The target is a CMD-domain-containing protein from leotiomyceta.

Target sequence: MKRDDLAGRTGAEYITETCFASYARPALSFQQRYLINLGMLVALNRGPELRIHVNAALQNGLTEEQIVEAIRHTMVYCGVPAGRDALSIVSEVLEQRREVSKRSGAKLS

Starting minibinder: HSLSEEEEEEYEEKAEKIAELNEKILKKRGSPTIPAPAILKFLKSGNPYAAVFIVNFIIAVALAEDVDEEQLEYIDEAQELHNMLIERAEEAAQ

Folding the sequences together gives this model.
């Protein structure tokens, strides 16, 4: 999806509409939905998406400790190699966020 | 509770700045952009999850990419909008 064409626009519209509708539902908090997302992305082995969602979890007030614990917990069904790969992504995200904060005037949450 | 006309104008300005960040980052990825009207819809929804979600999603996408100096200014502005939205939500809850 690297084009501004019908296929690309359809993907962007679905993501926008689906995320809004799902996260607007009151039964689960924003943070609870992000924990579910992390588990699914570890199981699906979707590294690029996991990187995005680790950032989003941090932006939404989940702590490093909570994120690491959630990913550690996924090893129960996903296995150690998948969990270790996911923890490496968390370390990379945290390092990048620290670097961006040093280069930026705004504090990242 | 609906936004005042002045609050709506402020959110429109912030939505345009967020759309600029989104466009620069997604063009570098070759991905479709999220247009400013869609961002404004989230910001005006009155649902704190929706407003915070879209701002945080754009920031998270930006941080997942190789961020250059030009984009750091837009990330700073998006983070300030995020903080403003959180503060307003906390004040409304009191």
């Amino acid at each position: 999806m690297k084009r501004d064409d019908l296929a690309g626009r359809t993907g962007a519209e679905y993501i926008t509409e689906t995320c809004f509708a799902s996260y607007a539902r009151p039964a689960l908090s924003f943070q609870q939905r992000y924990l579910i997302n992390l588990g699914m992305l570890v199981a699906l082995n979707r590294g690029p998406e996991l990187r995005i969602h680790v950032n989003a979890a941090l932006q939404n007030g989940l702590t490093e400790e909570q994120i690491v614990e959630a990913i550690r917990h996924t090893m129960v069904y996903c296995g150690v190699p998948a969990g270790r790969d996911a923890l490496s992504i968390v370390s990379e995200v945290l390092e990048q966020r620290r670097e961006v904060s040093k280069r930026s005037g705004a504090k990242l949450s | 509770h609906s936004l005042s006309e002045e609050e709506e104008e402020e959110y429109e300005e912030k939505a345009e700045k967020i759309a600029e960040l989104n466009e620069k980052i997604l063009k570098k990825r070759g991905s479709p952009t999220i247009p400013a009207p869609a961002i404004l819809k989230f910001l005006k929804s009155g649902n704190p999850y929706a407003a915070v979600f879209i701002v945080n999603f754009i920031i998270a996408v930006a941080l997942a990419e190789d961020v250059d100096e030009e984009q750091l200014e837009y990330i700073d502005e998006a983070q300030e909008l995020h903080n403003m939205l959180i503060e307003r939500a906390e004040e409304a809850a009191q």

All structures and binding changes here are computed, not measured.

With isoleucine 59 changed to threonine and leucine 63 to methionine, the binder is predicted to bind less tightly than the starting design, the initial reference. Ile59 rests against target Gln59, and Leu63 against target Asn55, Val100 and Leu108. The variant has no reliable pose, but these helix 3 sites may favor branched hydrocarbon side chains.

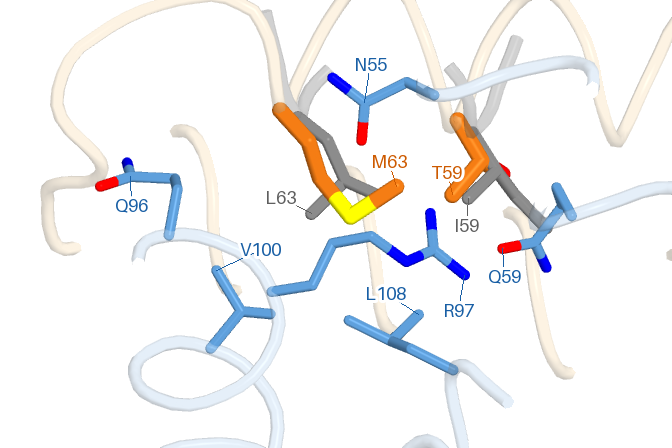
Leucine 63 to methionine and isoleucine 59 to threonine near target Asn55, Gln59 and Val100, with old side chains gray, new ones orange and target residues blue. Here and below, any dashes link polar atoms that lie close in one sampled model; the discussion ignores those that don't recur across predictions.

Threonine 33 to glycine with phenylalanine 53 to isoleucine ranks below the reference in predicted binding. Loop residue Thr33 only grazes target Ala12, whereas Phe53 meets the target's aromatic Tyr23, Phe30 and Tyr34. No clear complex emerges; losing the ring or loosening the loop could be responsible.

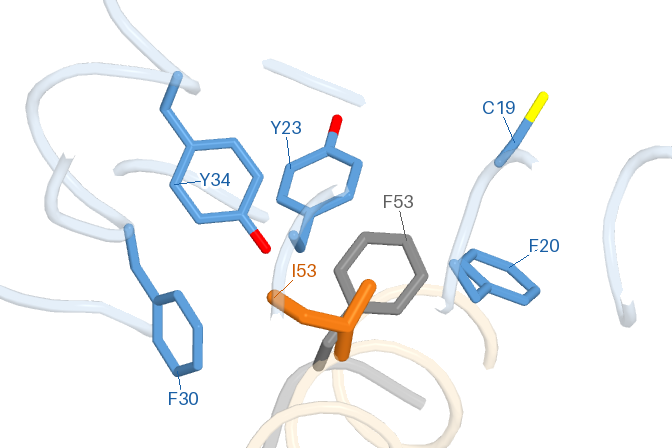
Phenylalanine 53 to isoleucine beside target Tyr23, Phe30 and Tyr34.

For alanine 60 to glycine with alanine 62 to aspartate, computed affinity declines. Ala60 nestles against target Ile52, Asn55 and Ala56, while Ala62 has no steady partner. The variant's placement is uncertain, but glycine removes a contacting methyl group, and both replacements generally weaken helices.

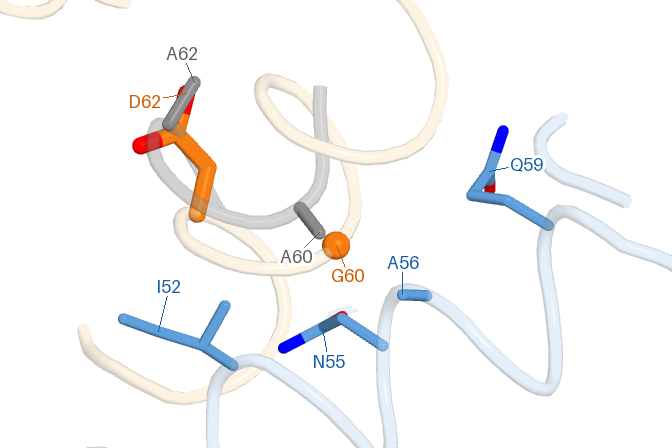
Alanine 60 to glycine and alanine 62 to aspartate, overlaid on the reference pose near target Ile52, Asn55 and Ala56.

Swapping glutamate 69 to valine and histidine 82 to tyrosine impairs predicted binding. On helix 4, Glu69 forms a salt bridge with target Arg103, and His82 brushes target Gln59. Valine cannot keep that bridge, although without a dependable pose tyrosine's share is unknown.

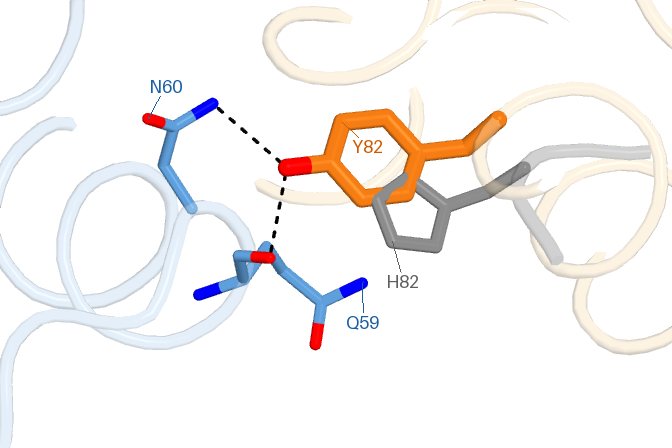
Histidine 82 to tyrosine near target Gln59 and Asn60.

The mutant combining alanine 60 to glutamine and glutamate 65 to arginine is expected to bind less avidly. Its position on the target is unresolved. Glutamine may crowd alanine's niche by target Ile52, while loop residue Glu65 bonds to target Gln96 through its backbone, which says little about arginine's effect.

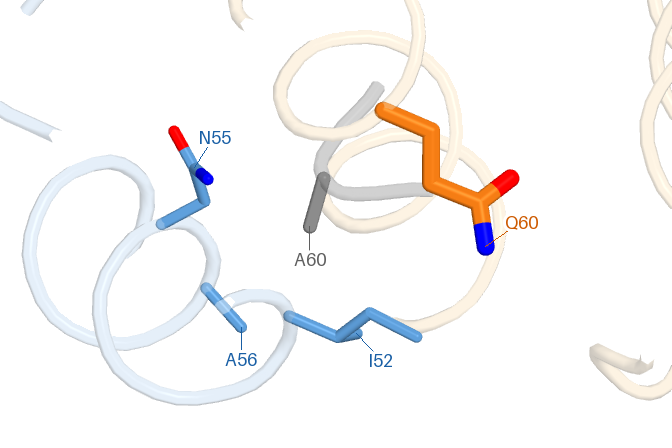
Alanine 60 to glutamine, overlaid on the reference pose beside target Ile52, Asn55 and Ala56.

Phenylalanine 42 to tryptophan with alanine 64 to leucine should lower computed affinity. Phe42, on helix 2, lies against target Thr16 and Phe20, and Ala64 against target Arg51 and Ile52. Both replacements add bulk at existing contacts, so crowding is plausible, though no trustworthy pose shows it.

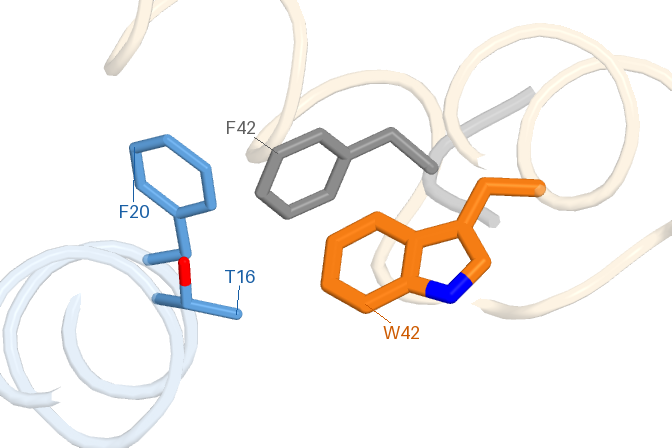
Phenylalanine 42 to tryptophan beside target Thr16 and Phe20.

With phenylalanine 42 changed to glutamate and phenylalanine 53 to glutamine, predicted binding stays about the same. Glu42 keeps only a faint touch on target Thr16, and binder Asp76 loses its hydrogen bond to the target's Ala106 backbone. Gln53, however, retains the aromatic neighbors, adds target Phe20 and hydrogen-bonds to target Tyr34 and Asn60, perhaps offsetting those losses. The starting design remains the reference.

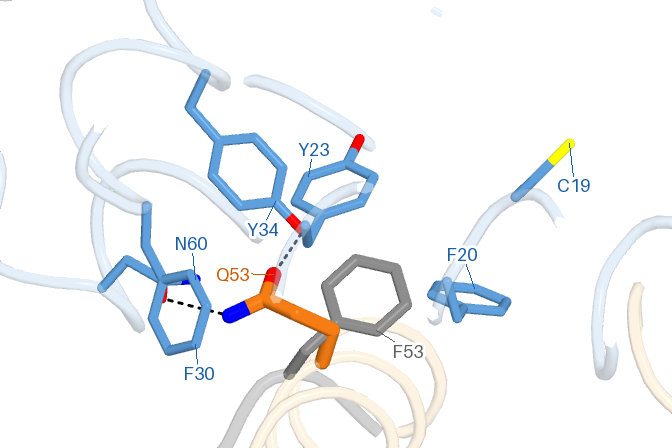
Phenylalanine 53 to glutamine among target Phe20, Tyr23, Phe30, Tyr34 and Asn60.

Glutamate 65 to aspartate with glutamate 69 to arginine falls below the reference in modelled binding, with no settled pose. Aspartate keeps the charge beside target Gln96, but Arg69 replaces the partner of target Arg103 with a like charge. Repulsion is a reasonable, unproven explanation.

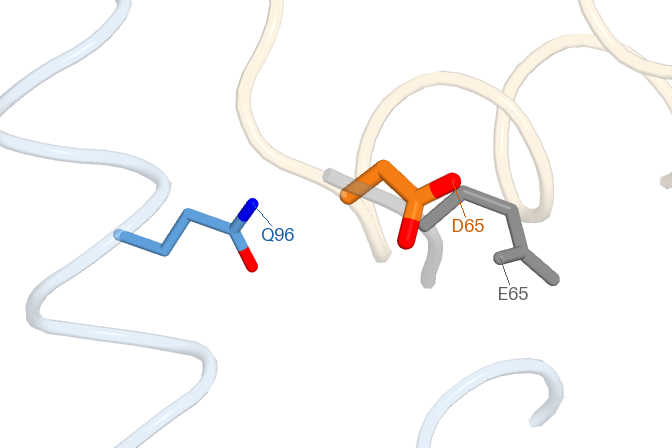
Glutamate 65 to aspartate near target Gln96.

For leucine 63 to valine with valine 67 to leucine, computed affinity drops. No convincing complex forms. Valine may be too short to reach target Val100 and Leu108, and the larger Leu67 may disturb the loop whose backbone bonds to target Arg103.

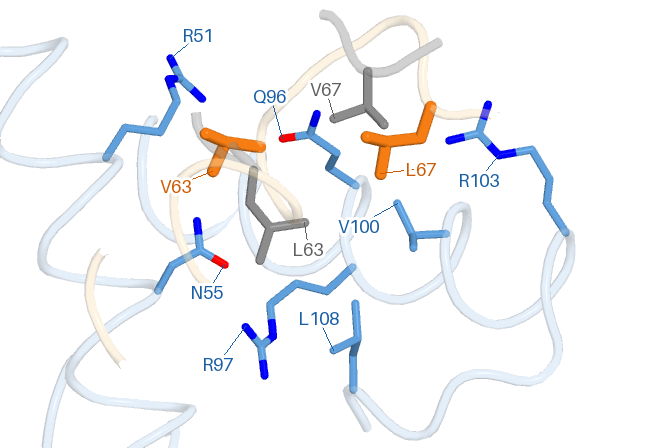
Leucine 63 to valine and valine 67 to leucine near target Val100, Arg103 and Leu108.

Changing tyrosine 49 to lysine and histidine 82 to lysine boosts predicted binding, and this variant becomes the reference. Lys49, on helix 3, mostly gives up tyrosine's contact with target Phe30. Lys82 hydrogen-bonds to the backbones of target Gln59 and Ser109, and binder Gln79 gains the target's Lys107 backbone as Asp76 releases target Ala106. Lysine's reach at 82 looks helpful, but neither substitution is tested alone.

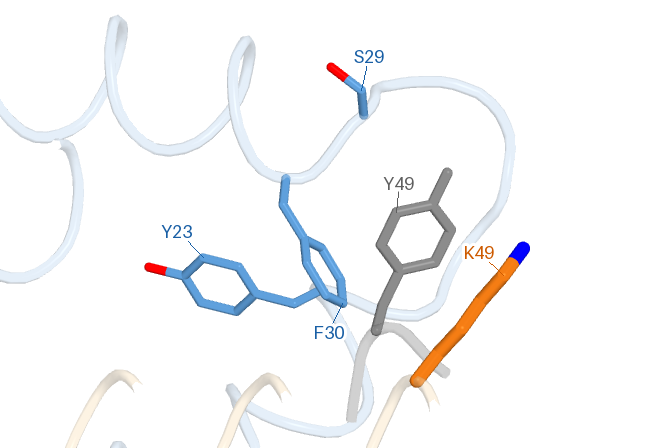
Tyrosine 49 to lysine near target Tyr23, Ser29 and Phe30.

The mutant with glutamine 79 to serine and lysine 82 to threonine is expected to bind far less avidly. Gln79 lies along target Ala106 and Leu108 and bonds to the Lys107 backbone, while Lys82 holds target Gln59 and Ser109. The pose becomes unreliable, suggesting that short polar side chains cannot reach the target's C-terminal tail.

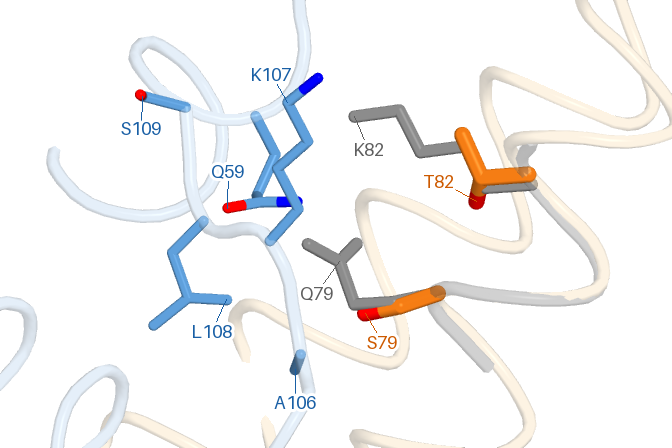
Glutamine 79 to serine and lysine 82 to threonine beside target Gln59 and Ala106 through Ser109.

Alanine 38 to serine with glutamate 65 to isoleucine should raise computed affinity greatly, and both are carried forward. Ser38, on helix 2, just reaches target Glu13, and the backbone bond from position 65 to target Gln96 fades to a light touch. Binder Gln79 shifts its hydrogen bonding from target Lys107 to Ser109. The local contacts do not explain so large a gain.

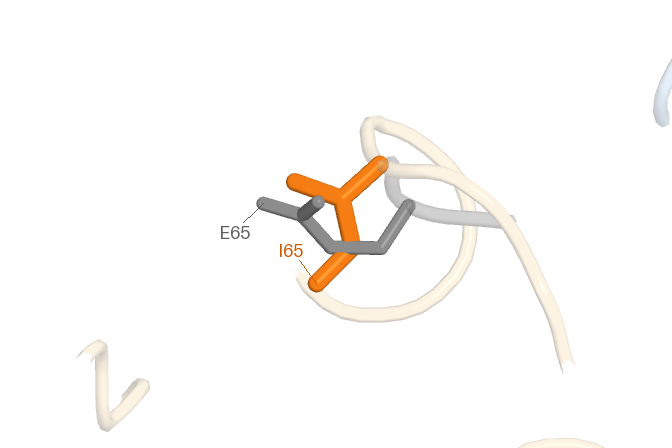
Glutamate 65 to isoleucine, with no target residue near enough to draw.

With glycine 30 changed to alanine and valine 67 to leucine, the binder is predicted to bind far less tightly. Position 30 loses a marginal contact with target Lys2. Leu67 keeps target Val100 but drops Gln96, and binder Gln79 slips off target Lys107 and Leu108. Leu67 has now accompanied two declines, though alanine could also strain the loop at 30.

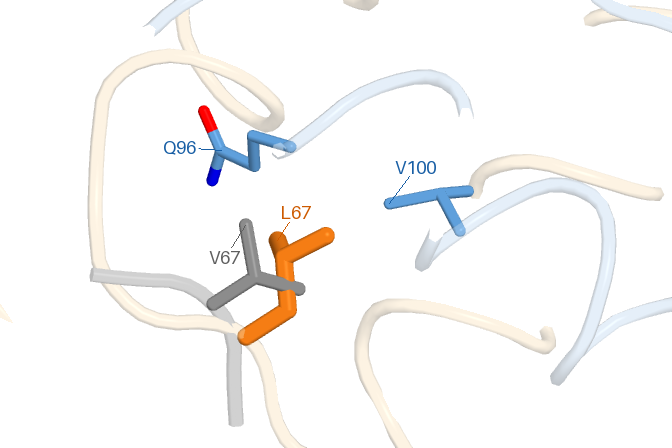
Valine 67 to leucine beside target Gln96 and Val100.

Alanine 50 to valine with phenylalanine 53 to isoleucine ranks below the reference in predicted binding. Val50 keeps target Phe20 and adds Ala21, while Ile53 keeps the aromatic cluster but loses target Cys19. Binder Phe42 leaves target Phe20, and binder Lys41 loses its salt bridge to target Glu17, suggesting that the repacking displaces helix 2.

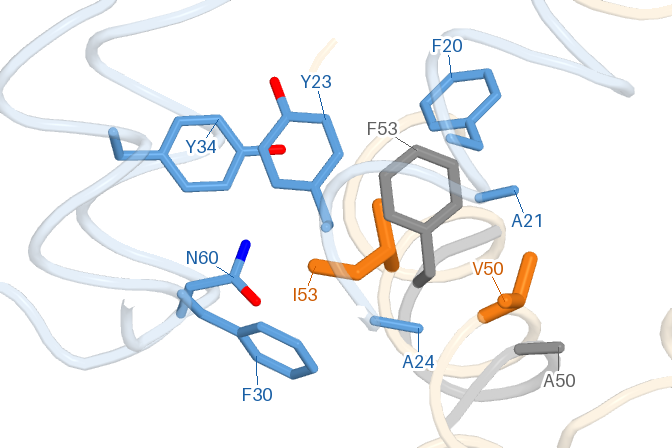
Phenylalanine 53 to isoleucine and alanine 50 to valine near target Phe20, Ala21, Tyr23 and Phe30.

For threonine 33 to phenylalanine with lysine 49 to valine, computed affinity improves, giving a new reference. Val49 keeps lysine's contacts with target Phe20 and Phe30 without placing a charge beside the rings. Phe33, like threonine, has no steady partner, but binder Pro32 and Ile34 now meet target Ile52 and Ala12, respectively. Either substitution could account for the gain.

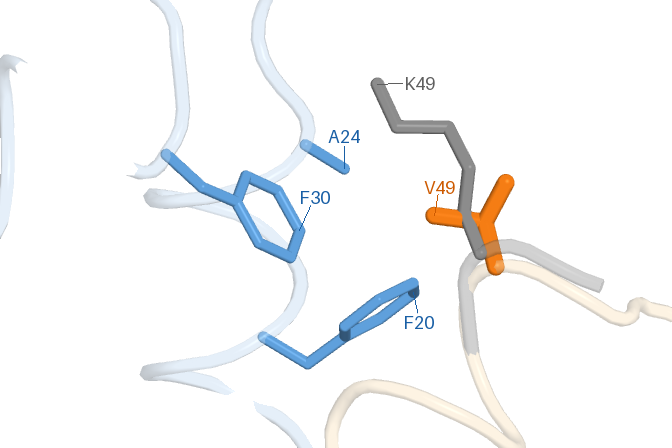
Lysine 49 to valine beside target Phe20, Ala24 and Phe30.

Swapping asparagine 47 to valine and isoleucine 75 to glutamine severely impairs predicted binding and leaves no credible pose. Loop residue Asn47 only skims target Phe20, as Ile75 on helix 4 does target Leu108. Such slight contacts do not explain the loss; the binder's own fold may be disturbed.

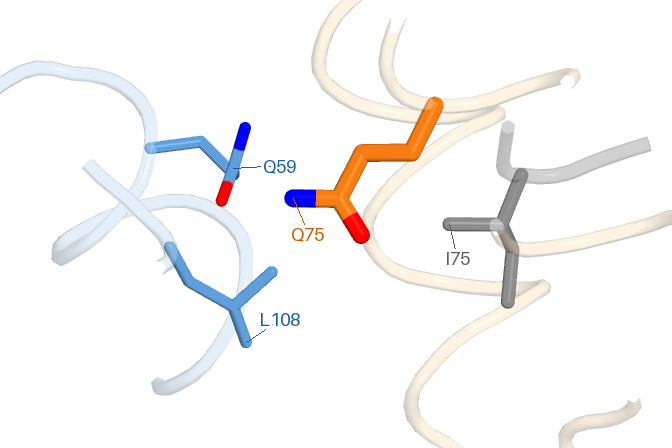
Isoleucine 75 to glutamine near target Gln59 and Leu108.

The best design comes from round 15, carrying Phe33, Ser38, Val49, Ile65 and Lys82. It is predicted to bind far better than the start, with a confidently modelled interface.

Final sequence: HSLSEEEEEEYEEKAEKIAELNEKILKKRGSPFIPAPSILKFLKSGNPVAAVFIVNFIIAVALAIDVDEEQLEYIDEAQELKNMLIERAEEAAQ

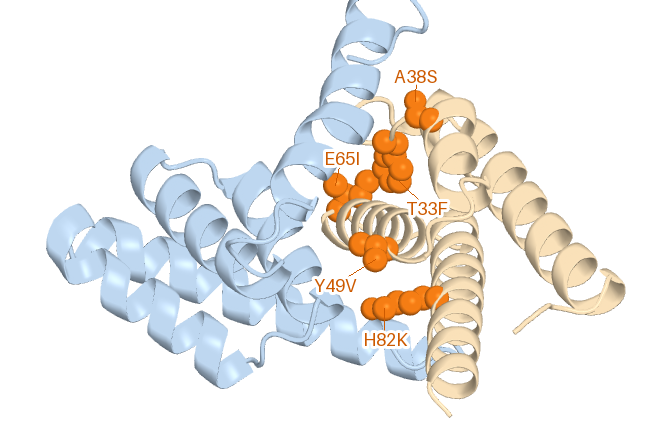
The final complex, with the target pale blue, the binder pale orange and side chains that differ from the start as orange spheres.

The predictions favor nonpolar cover for target Phe20, Tyr23 and Phe30, supplied by binder Phe42, Val49, Ala50 and Phe53, with glutamine a possible alternative at 53. Further along the binder, they favor small alanines at 60 and 64 against target Ile52, Ile59 against target Gln59, and Leu63 and Val67 against target Val100. The polar anchors are binder Lys41 to target Glu17, Asn56 to target Asn60, Glu69 to target Arg103 and Asp76 to target Ser104, with the long Gln79 and Lys82 reaching target Gln59 and Ser109. Ser38 and Ile65 together accompany the largest predicted gain.

Because substitutions come in pairs, individual preferences remain inferences. The predictions argue against added bulk at 60, 64 or 67, glycine at 60, isoleucine at 53, losing the acid at 69, shortening 79 and 82, and assuming that lightly contacting residues such as Asn47 and Ile75 are free to change.